Researcher: The target is a hydrolase from the Terrabacteria group, possibly a single domain of it, and the binder is a nanobody.

Target sequence: MNCSAVVLDLDGTLLNSEKTVSARSFEAVRDCYMRGMKIIFATARPPRAVKALLPEEFIEWGSFIYYNGAYTQCRHTGIDHHDPIEASLTAEVLRYCLDCEPDLDISLEIMDVWLSHKIYPEETLLKVIDRPQVMPVEELMKREATKILYSGKVNPKPLIEKFGTRLNILVTDNGSLVQISSTAASKENALTRLCERLDIPLEHVAAFGDDYNDIGLFQICGWPVAMGNAVHELKSMSKEITDSNDQDGVALVLERLLLEG

Starting nanobody: EVQVVESGGGLVQPGGSLRLSCAASGFSLSTKADIVGWYRQAPGNQHERVAIINSEGRKLYPDSVKGRFTISRDNAKNTGYLQMNSLKSEDTAVYYCAAVPSEPHARQYWGQGTQVTVSS

Modelled complex:
């Protein structure tokens, strides 16, 4: 296998169930980097969460695809690319949701800034590593959002029927969280732009993932590797299935790549 | 049943040597194991890679053991080995053998570990 880069999903892939990078995985990624391979991280998470979860070395070495591709940042190439939800469409979504439930816990992410119309209790904020900028709904409606999120009683099925051709709508956390992003945002689109700037053919990229948001990466990368904990659909289209994220499945494959030369 | 069993651990003085063995049963290293590896875990720490070797004989060591430890495999005897020389107190750990099959769906086969203690 001629591999010039690896793209790593975080949750369920590089991060174990305790949300850490194991010592074995750290060493394997470091050895790949020291050999001259490009290390690309592709995640649904915002930059501040990635910085809190990854070793500082990975932050310095890596190229980053945040928010499932809505924001791509690479210090090595100078890429700083944002695919936001248009302001008018942000306003439509907020209006629809708040007409259904005026007290809905709905908020925006805008390039690593959390924005909300709610004032949260201090004990709630102590449970997260983050604090929102609070402003009136009218100000939120003016924004180009990287992501819209809500939890509460607004049924996602009618929302998907109304907006699903114009927005990506994901229901996560066993139905408790709805996440909305631009249709232009995808891990595979962001990876394509990044690899063009790095002068790396996609066929020379190994992709690691566990969930449905990795399907596009697996369709375009030369060596798609499904985690042992991956959904069936991802496993069925992979060239390789490794062990789970709790069994160092990423490190297993990287160690093999290092030995192949 | 497919398994891997370590042996050869024990108590040794600083500067001494030990040879660990990793015997596979229920499968063949020559046909099912692309990589044989040794990992170690000291109390309170995570697993650390010590040595890995592929079917072509290419080897990888971290700096902490390079020059002191040598991994080998004898596919005819269905056994992997770790020769540990110039042992230091910081080498004290449980040493685990792992065999990684060549098949795309195969998982790692881990032994239960063998204790190595380096103490005066």
């Amino acid at each position: 296998m001629n591999c010039s880069a690896v793209v790593l999903d975080l949750d369920g892939t590089l991060l174990n169930s305790e949300k850490t990078v194991s010592a074995r995985s750290f060493e394997a990624v470091r050895d790949c980097y020291m050999r001259g391979m490009k290390i690309i991280f592709a995640t649904a998470r915002p930059p501040r969460a990635v910085k809190a979860l990854l070793p500082e070395e990975f932050i310095e070495w890596g190229s980053f695809i945040y928010y499932n591709g809505a924001y791509t940042q690479c210090r090595h190439t100078g890429i700083d690319h944002h695919d936001p939800i248009e302001a008018s469409l942000t306003a439509e979504v907020l209006r629809y949701c708040l007409d259904c439930e005026p007290d809905l816990d709905i908020s925006l992410e805008i390039m690593d800034v959390w924005l909300s119309h709610k004032i949260y209790p201090e004990e709630t904020l102590l449970k997260v590593i983050d604090r929102p900028q609070v402003m009136p709904v009218e100000e939120l409606m003016k924004r180009e959002a990287t992501k819209i999120l809500y939890s509460g009683k607004v049924n996602p099925k009618p929302l998907i029927e109304k907006f699903g051709t114009r927005l990506n709508i994901l229901v996560t956390d066993n139905g408790s969280l709805v996440q909305i992003s631009s249709t232009a945002a995808s891990k595979e689109n962001a990876l394509t732009r990044l690899c063009e700037r790095l002068d790396i053919p996609l066929e020379h990229v190994a992709a690691f993932g566990d969930d449905y948001n990795d399907i596009g990466l697996f369709q375009i990368c030369g060596w798609p590797v499904a985690m042992g904990n991956a959904v069936h659909e991802l496993k069925s289209m992979s060239k390789e299935i490794t062990d789970s994220n709790d069994q160092d499945g990423v490190a297993l494959v990287l160690e093999r790549l290092l030995l192949e030369g | 049943e497919v398994q891997v069993v370590e042996s050869g651990g024990g108590l040794v003085q600083p500067g001494g040597s030990l040879r660990l063995s990793c015997a596979a049963s229920g499968f063949s290293l020559s046909t099912k194991a692309d990589i044989v590896g040794w990992y170690r875990q000291a109390p309170g720490n995570q697993h650390e890679r010590v040595a890995i070797i592929n079917s072509e004989g290419r080897k990888l060591y971290p700096d902490s053991v390079k020059g002191r430890f040598t991994i080998s495999r004898d596919n005819a005897k269905n056994t992997g080995y770790l020769q540990m020389n110039s042992l230091k107190s910081e080498d004290t750990a449980v040493y685990y053998c792992a065999a990684v099959p060549s098949e795309p769906h195969a998982r790692q086969y881990w032994g239960q570990g063998t204790q190595v203690t380096v103490s005066s």

Where do they meet?

Modeller: Mainly on target helices around Arg24 and from Leu252 to Glu260, and on a loop containing Ile241. Every structure and effect here comes from structure prediction, with no binding measured. Nanobody residues are numbered sequentially, without an antibody numbering scheme.

Researcher: The first trial is p.Gln108Glu, in the binder's CDR3 loop. Gln108 hydrogen-bonds to target Arg24, Asp243 and the Gln247 backbone, and rests against Leu252. After this substitution, does binding go down?

Modeller: Yes, predicted binding goes down sharply, and the binder has no reliable placement. Glutamate keeps the shape but cannot donate hydrogen bonds as the amide does, and target Asp243 may repel its charge. The start remains the best design so far.

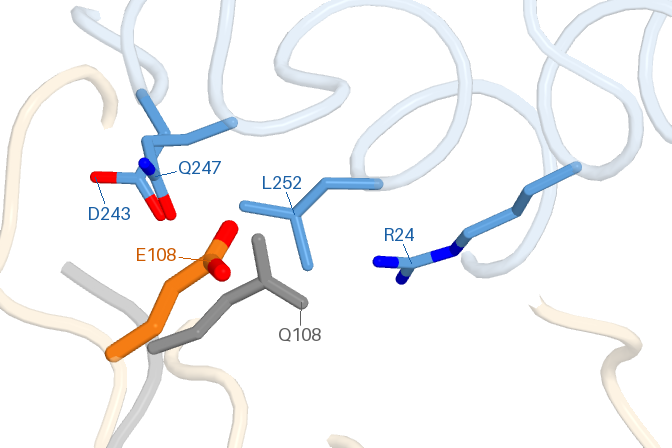
The p.Gln108Glu substitution, with the old side chain gray, the new one orange, and target Arg24, Asp243, Gln247 and Leu252 blue. Only one of the repeated predictions is pictured each time, with dashes for its possible hydrogen bonds; the text counts only contacts that most of the models share.

Researcher: His105, also in CDR3, lies against target Ile241. Might the p.His105Val variant be expected to bind more poorly?

Modeller: No, it is expected to bind far better, and becomes the best design so far. Valine keeps the Ile241 contact, while binder Ala106 gains a backbone-to-backbone hydrogen bond with that same residue. A compact, beta-branched side chain favors an extended backbone, which may help the two chains pair.

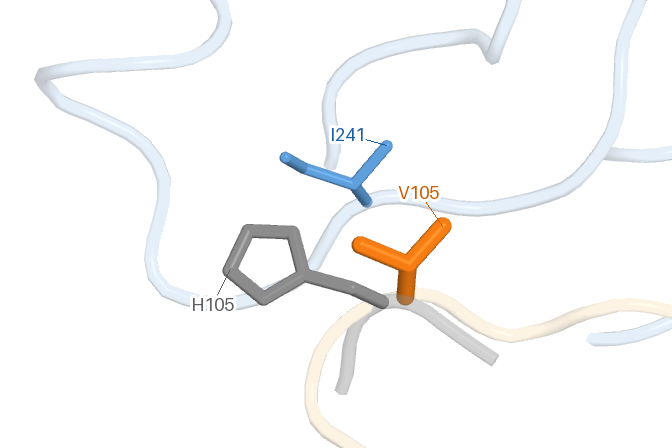
The p.His105Val substitution beside target Ile241.

Researcher: In CDR2, Ile52 touches target Glu255 and Leu259, and binder Asn54 also meets Leu259. Weaker or stronger: the binder with p.Ile52Thr and p.Asn54Pro?

Modeller: Much weaker in the prediction, with no dependable bound arrangement, so neither is kept. Threonine offers less nonpolar surface and proline may distort the loop, but their effects cannot be separated here.

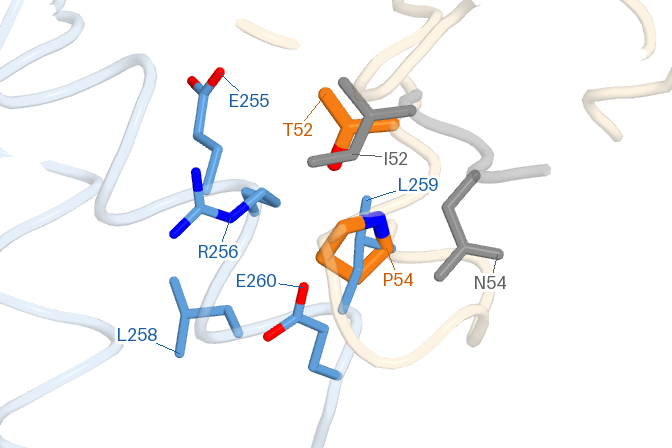
The p.Ile52Thr and p.Asn54Pro substitutions near target Glu255, Leu258 and Leu259.

Researcher: Evaluate the effect on affinity of p.Asn54Gly alone, which removes a side chain touching target Leu259.

Modeller: Predicted affinity decreases greatly, so Asn54 stays. Glycine only grazes Leu259, the binder shifts, and its Pro104, over in CDR3, loses a backbone hydrogen bond with target Ile241. The asparagine may therefore help seat the whole binder.

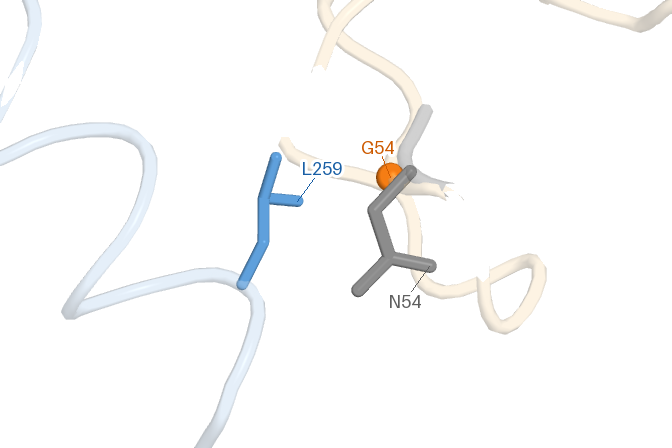
The p.Asn54Gly substitution beside target Leu259.

Researcher: Leu60 in CDR2 sits against target Leu258. After p.Leu60Gly, does binding go down?

Modeller: Yes, modelled binding drops steeply, and the substitution is set aside. No clear docking position emerges. Glycine probably gives up a useful hydrophobic contact between the two leucines and may loosen the backbone too.

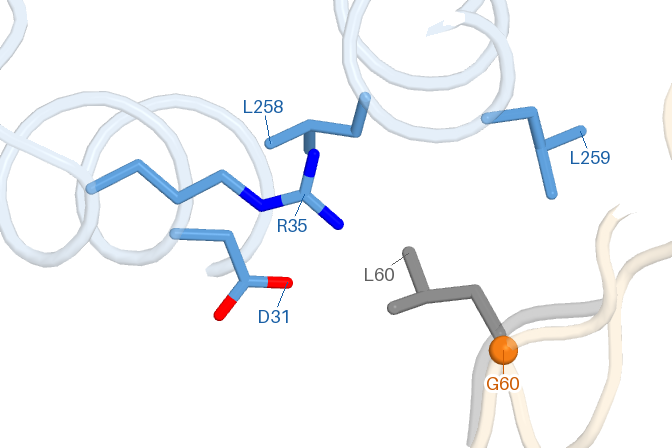
The p.Leu60Gly substitution with target Asp31, Arg35, Leu258 and Leu259.

Researcher: Binder Val105 touches target Ile241, while binder Gln108 bonds to Arg24 and the Gln247 backbone and touches Leu252. Might p.Val105Gly with p.Gln108Tyr be expected to bind more poorly?

Modeller: Yes, far poorer binding is expected, and both are dropped. The complex is too uncertain to read contacts from. Glycine removes a packing side chain and tyrosine may not fit the glutamine's polar partners; either or both could be responsible.

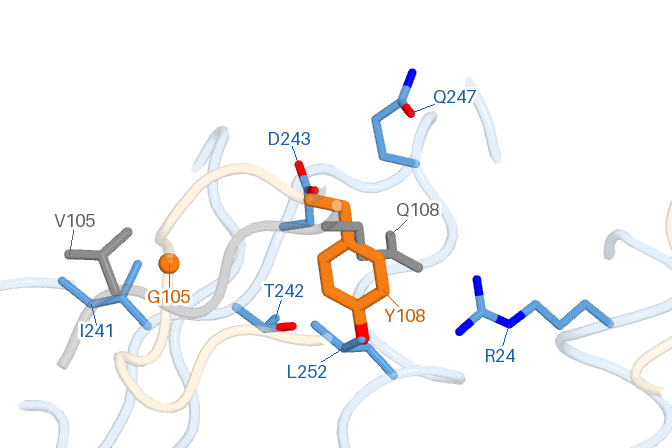
The p.Val105Gly and p.Gln108Tyr substitutions near target Arg24, Ile241, Gln247 and Leu252.

Researcher: Return to binder Leu60 and its contact with target Leu258. Weaker or stronger: the binder with p.Leu60His?

Modeller: It is predicted to be much weaker, with no trustworthy placement, so leucine stays. Histidine supplies bulk, but its flat, polar ring is probably a poor partner for Leu258.

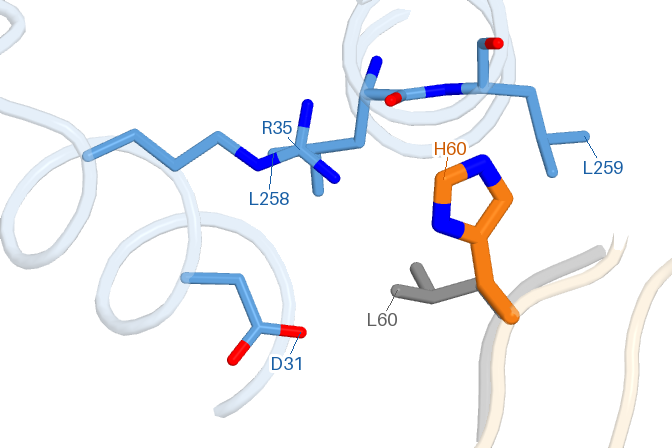
The p.Leu60His substitution with target Asp31, Arg35, Leu258 and Leu259.

Researcher: Evaluate the effect on affinity of p.Val105Leu, where the binder's valine rests on target Ile241.

Modeller: Computed affinity decreases sharply, and Val105 is retained. The variant finds no convincing position on the target. Hydrophobicity alone seems insufficient: leucine is longer and branches farther from the backbone, so, like histidine, it may hinder close pairing with the target loop.

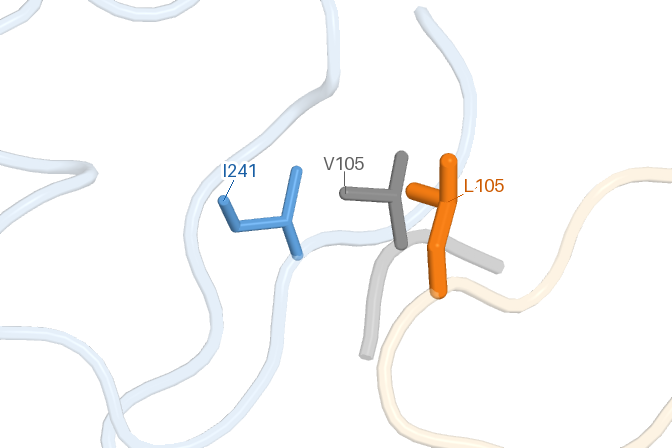
The p.Val105Leu substitution beside target Ile241.

Researcher: With p.Leu60Ile, the binder leucine touching target Leu258 becomes its isomer. Does binding go down?

Modeller: Yes, predicted binding falls a long way, and the bound arrangement is again uncertain. Isoleucine matches leucine in size and is similarly hydrophobic, so shape probably matters. Leu60 stays, having outranked glycine, histidine and isoleucine.

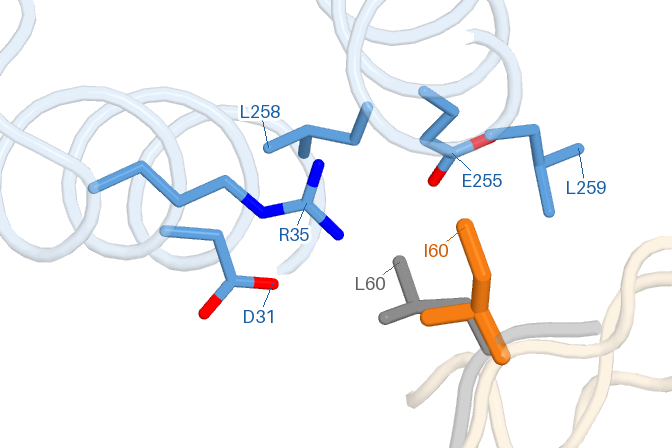
The p.Leu60Ile substitution near target Glu255, Leu258 and Leu259.

Researcher: Ala106 in CDR3 pairs its backbone with that of target Ile241. Might the p.Ala106Arg variant be expected to bind more poorly?

Modeller: No, better binding is expected, and Arg106 joins Val105 in the best design so far. The backbone bond survives, and the arginine lies along target Glu240 and forms a salt bridge with it. That attraction presumably outweighs having the positive charge of target Arg256 nearby.

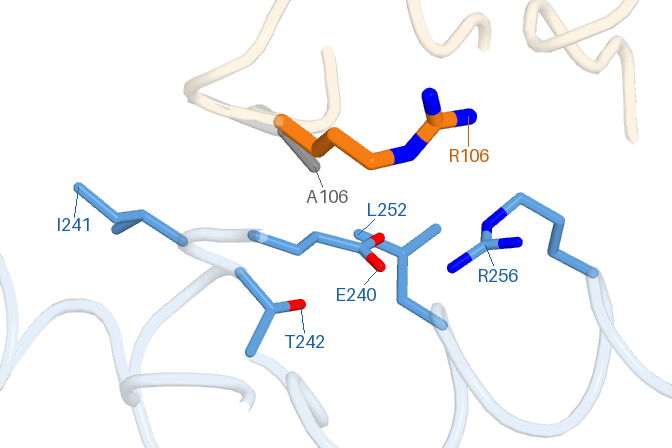
The p.Ala106Arg substitution near target Glu240, Ile241 and Arg256.

Researcher: In this design, binder Gln108 bonds to target Arg24, Asp243 and the Gln247 backbone, and touches Leu252. Weaker or stronger: the binder with p.Gln108Tyr alone?

Modeller: Far weaker, as modelled, so glutamine stays. Tyrosine contacts target Thr242 and Leu252 and hydrogen-bonds to the Leu252 backbone, while binder Arg49 gains a salt bridge with target Glu255. These additions apparently cannot replace the glutamine's hydrogen bonds.

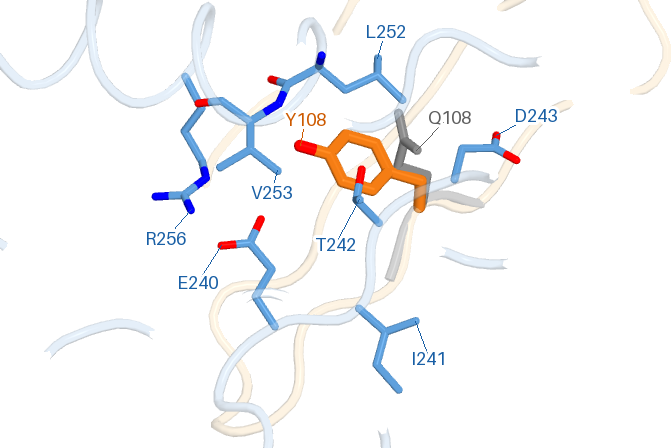
The p.Gln108Tyr substitution near target Thr242, Asp243 and Leu252.

Researcher: Ile35 in CDR1 leans on target Arg256 and Leu259, and binder Gln108 has the partners just described. Evaluate the effect on affinity of p.Ile35Val together with p.Gln108Tyr.

Modeller: Predicted affinity decreases greatly, and neither is carried forward. Valine keeps Arg256 but loses Leu259; tyrosine touches target Leu252 and bonds to its backbone and to Arg256. The binder shifts and gains some contacts elsewhere, but its framework Tyr39 loses hydrogen bonds to target Arg24 and Glu255, and its Gln46 leaves target Ser22. Since tyrosine alone is already very unfavorable, the valine's share is unclear.

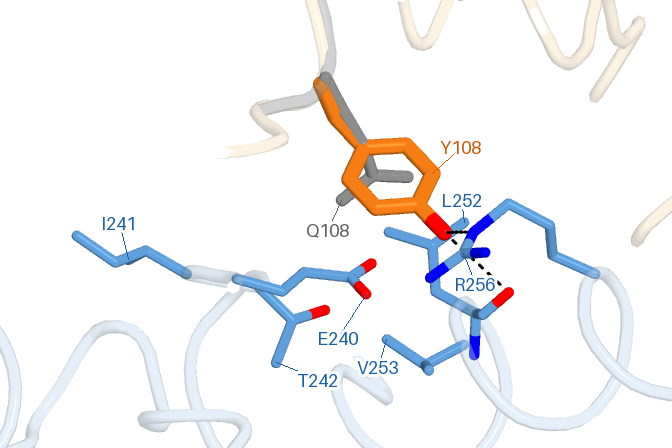
The p.Gln108Tyr substitution near target Leu252, Val253 and Arg256.

Researcher: Lys59 in CDR2 only brushes target Leu259, and Pro104 in CDR3 shares a backbone hydrogen bond with target Ile241. After p.Lys59Thr and p.Pro104Arg, does binding go down?

Modeller: No, predicted binding goes up instead, and both enter the best design so far. Arg104 keeps the backbone bond, hydrogen-bonds to target Ser238 and the backbones of Lys235 and Ser238, and lies against Lys239 and Ile241. Thr59 still hardly reaches Leu259. Arginine's reach and hydrogen-bond donors offer a plausible explanation, but neither substitution is seen alone, so the gain belongs to the pair.

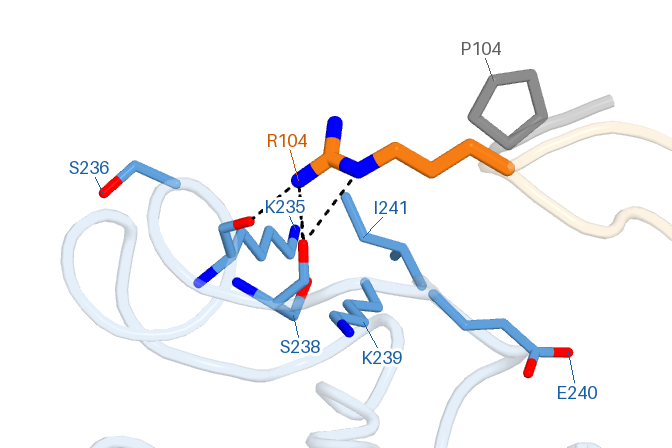
The p.Pro104Arg substitution near target Lys235, Ser238, Lys239 and Ile241.

Researcher: Ile53 in CDR2 has only marginal contact with target Leu259, while binder Gln108 still engages Arg24, Asp243, Gln247 and Leu252. Might p.Ile53Leu with p.Gln108Trp be expected to bind more poorly?

Modeller: Yes, much poorer binding is expected, and the pair is dropped. Leu53 makes no consistent target contact. Tryptophan bonds to target Glu240 and touches Leu252 and Arg256, but the glutamine's hydrogen bonds are gone. Binder Arg104 also stops packing against target Lys239 and Ile241, as does binder Tyr39 against Glu255. A bulky ring at 108 may again be the trouble, though Leu53 could contribute.

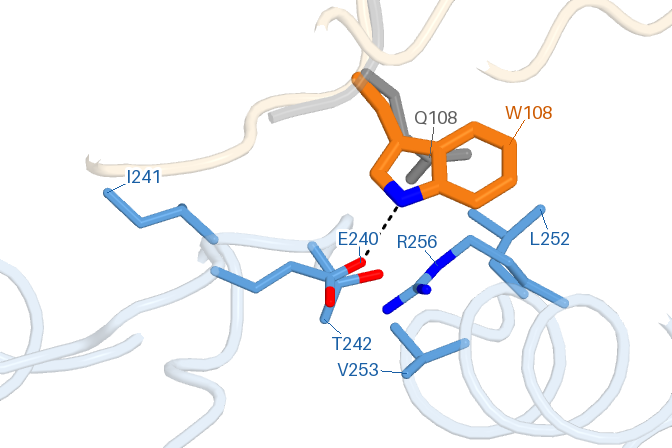
The p.Gln108Trp substitution near target Glu240, Leu252 and Arg256.

Researcher: Which design ranks highest overall?

Modeller: The one carrying p.Lys59Thr, p.Pro104Arg, p.His105Val and p.Ala106Arg. It is predicted to bind far better than the start, and its interface is modelled with confidence.

Its sequence: EVQVVESGGGLVQPGGSLRLSCAASGFSLSTKADIVGWYRQAPGNQHERVAIINSEGRTLYPDSVKGRFTISRDNAKNTGYLQMNSLKSEDTAVYYCAAVPSERVRRQYWGQGTQVTVSS

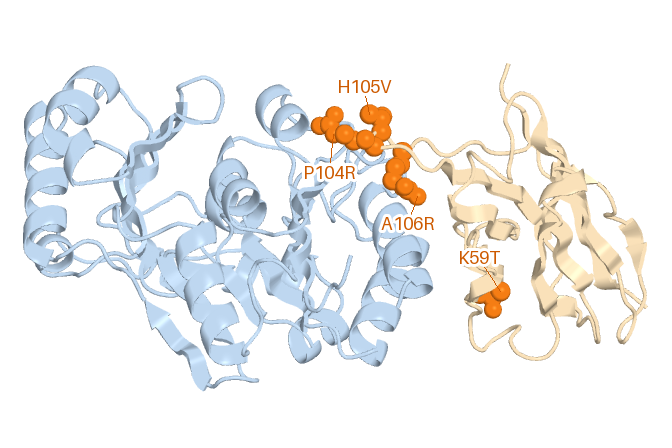
The whole final complex, with the target pale blue, the binder pale orange and the side chains that differ from the start as orange spheres.

Researcher: What does this target want from a binder?

Modeller: The predictions favor a CDR3 that pairs its backbone with target Ile241. That goes with a compact valine at binder position 105, an arginine at 106 to meet target Glu240, and an arginine at 104 reaching toward target Ser238, the last supported only together with Thr59. At 108 they favor glutamine, whose neutral amide links target Arg24, Asp243 and Gln247.

Against target Leu258 and Leu259, they favor keeping binder Leu60 and Asn54, and probably the hydrophobic Ile35 and Ile52, which change only in paired substitutions. The binder's framework adds polar contacts through Tyr39, Gln46 and Arg49, though no trial varies them.

The predictions argue against a negative charge or a large ring at 108, glycine at 54 or 60, and histidine at 60 or 105. They also disfavor two swaps that look conservative, leucine at 105 and isoleucine at 60, suggesting that these positions need a particular shape as well as a nonpolar side chain.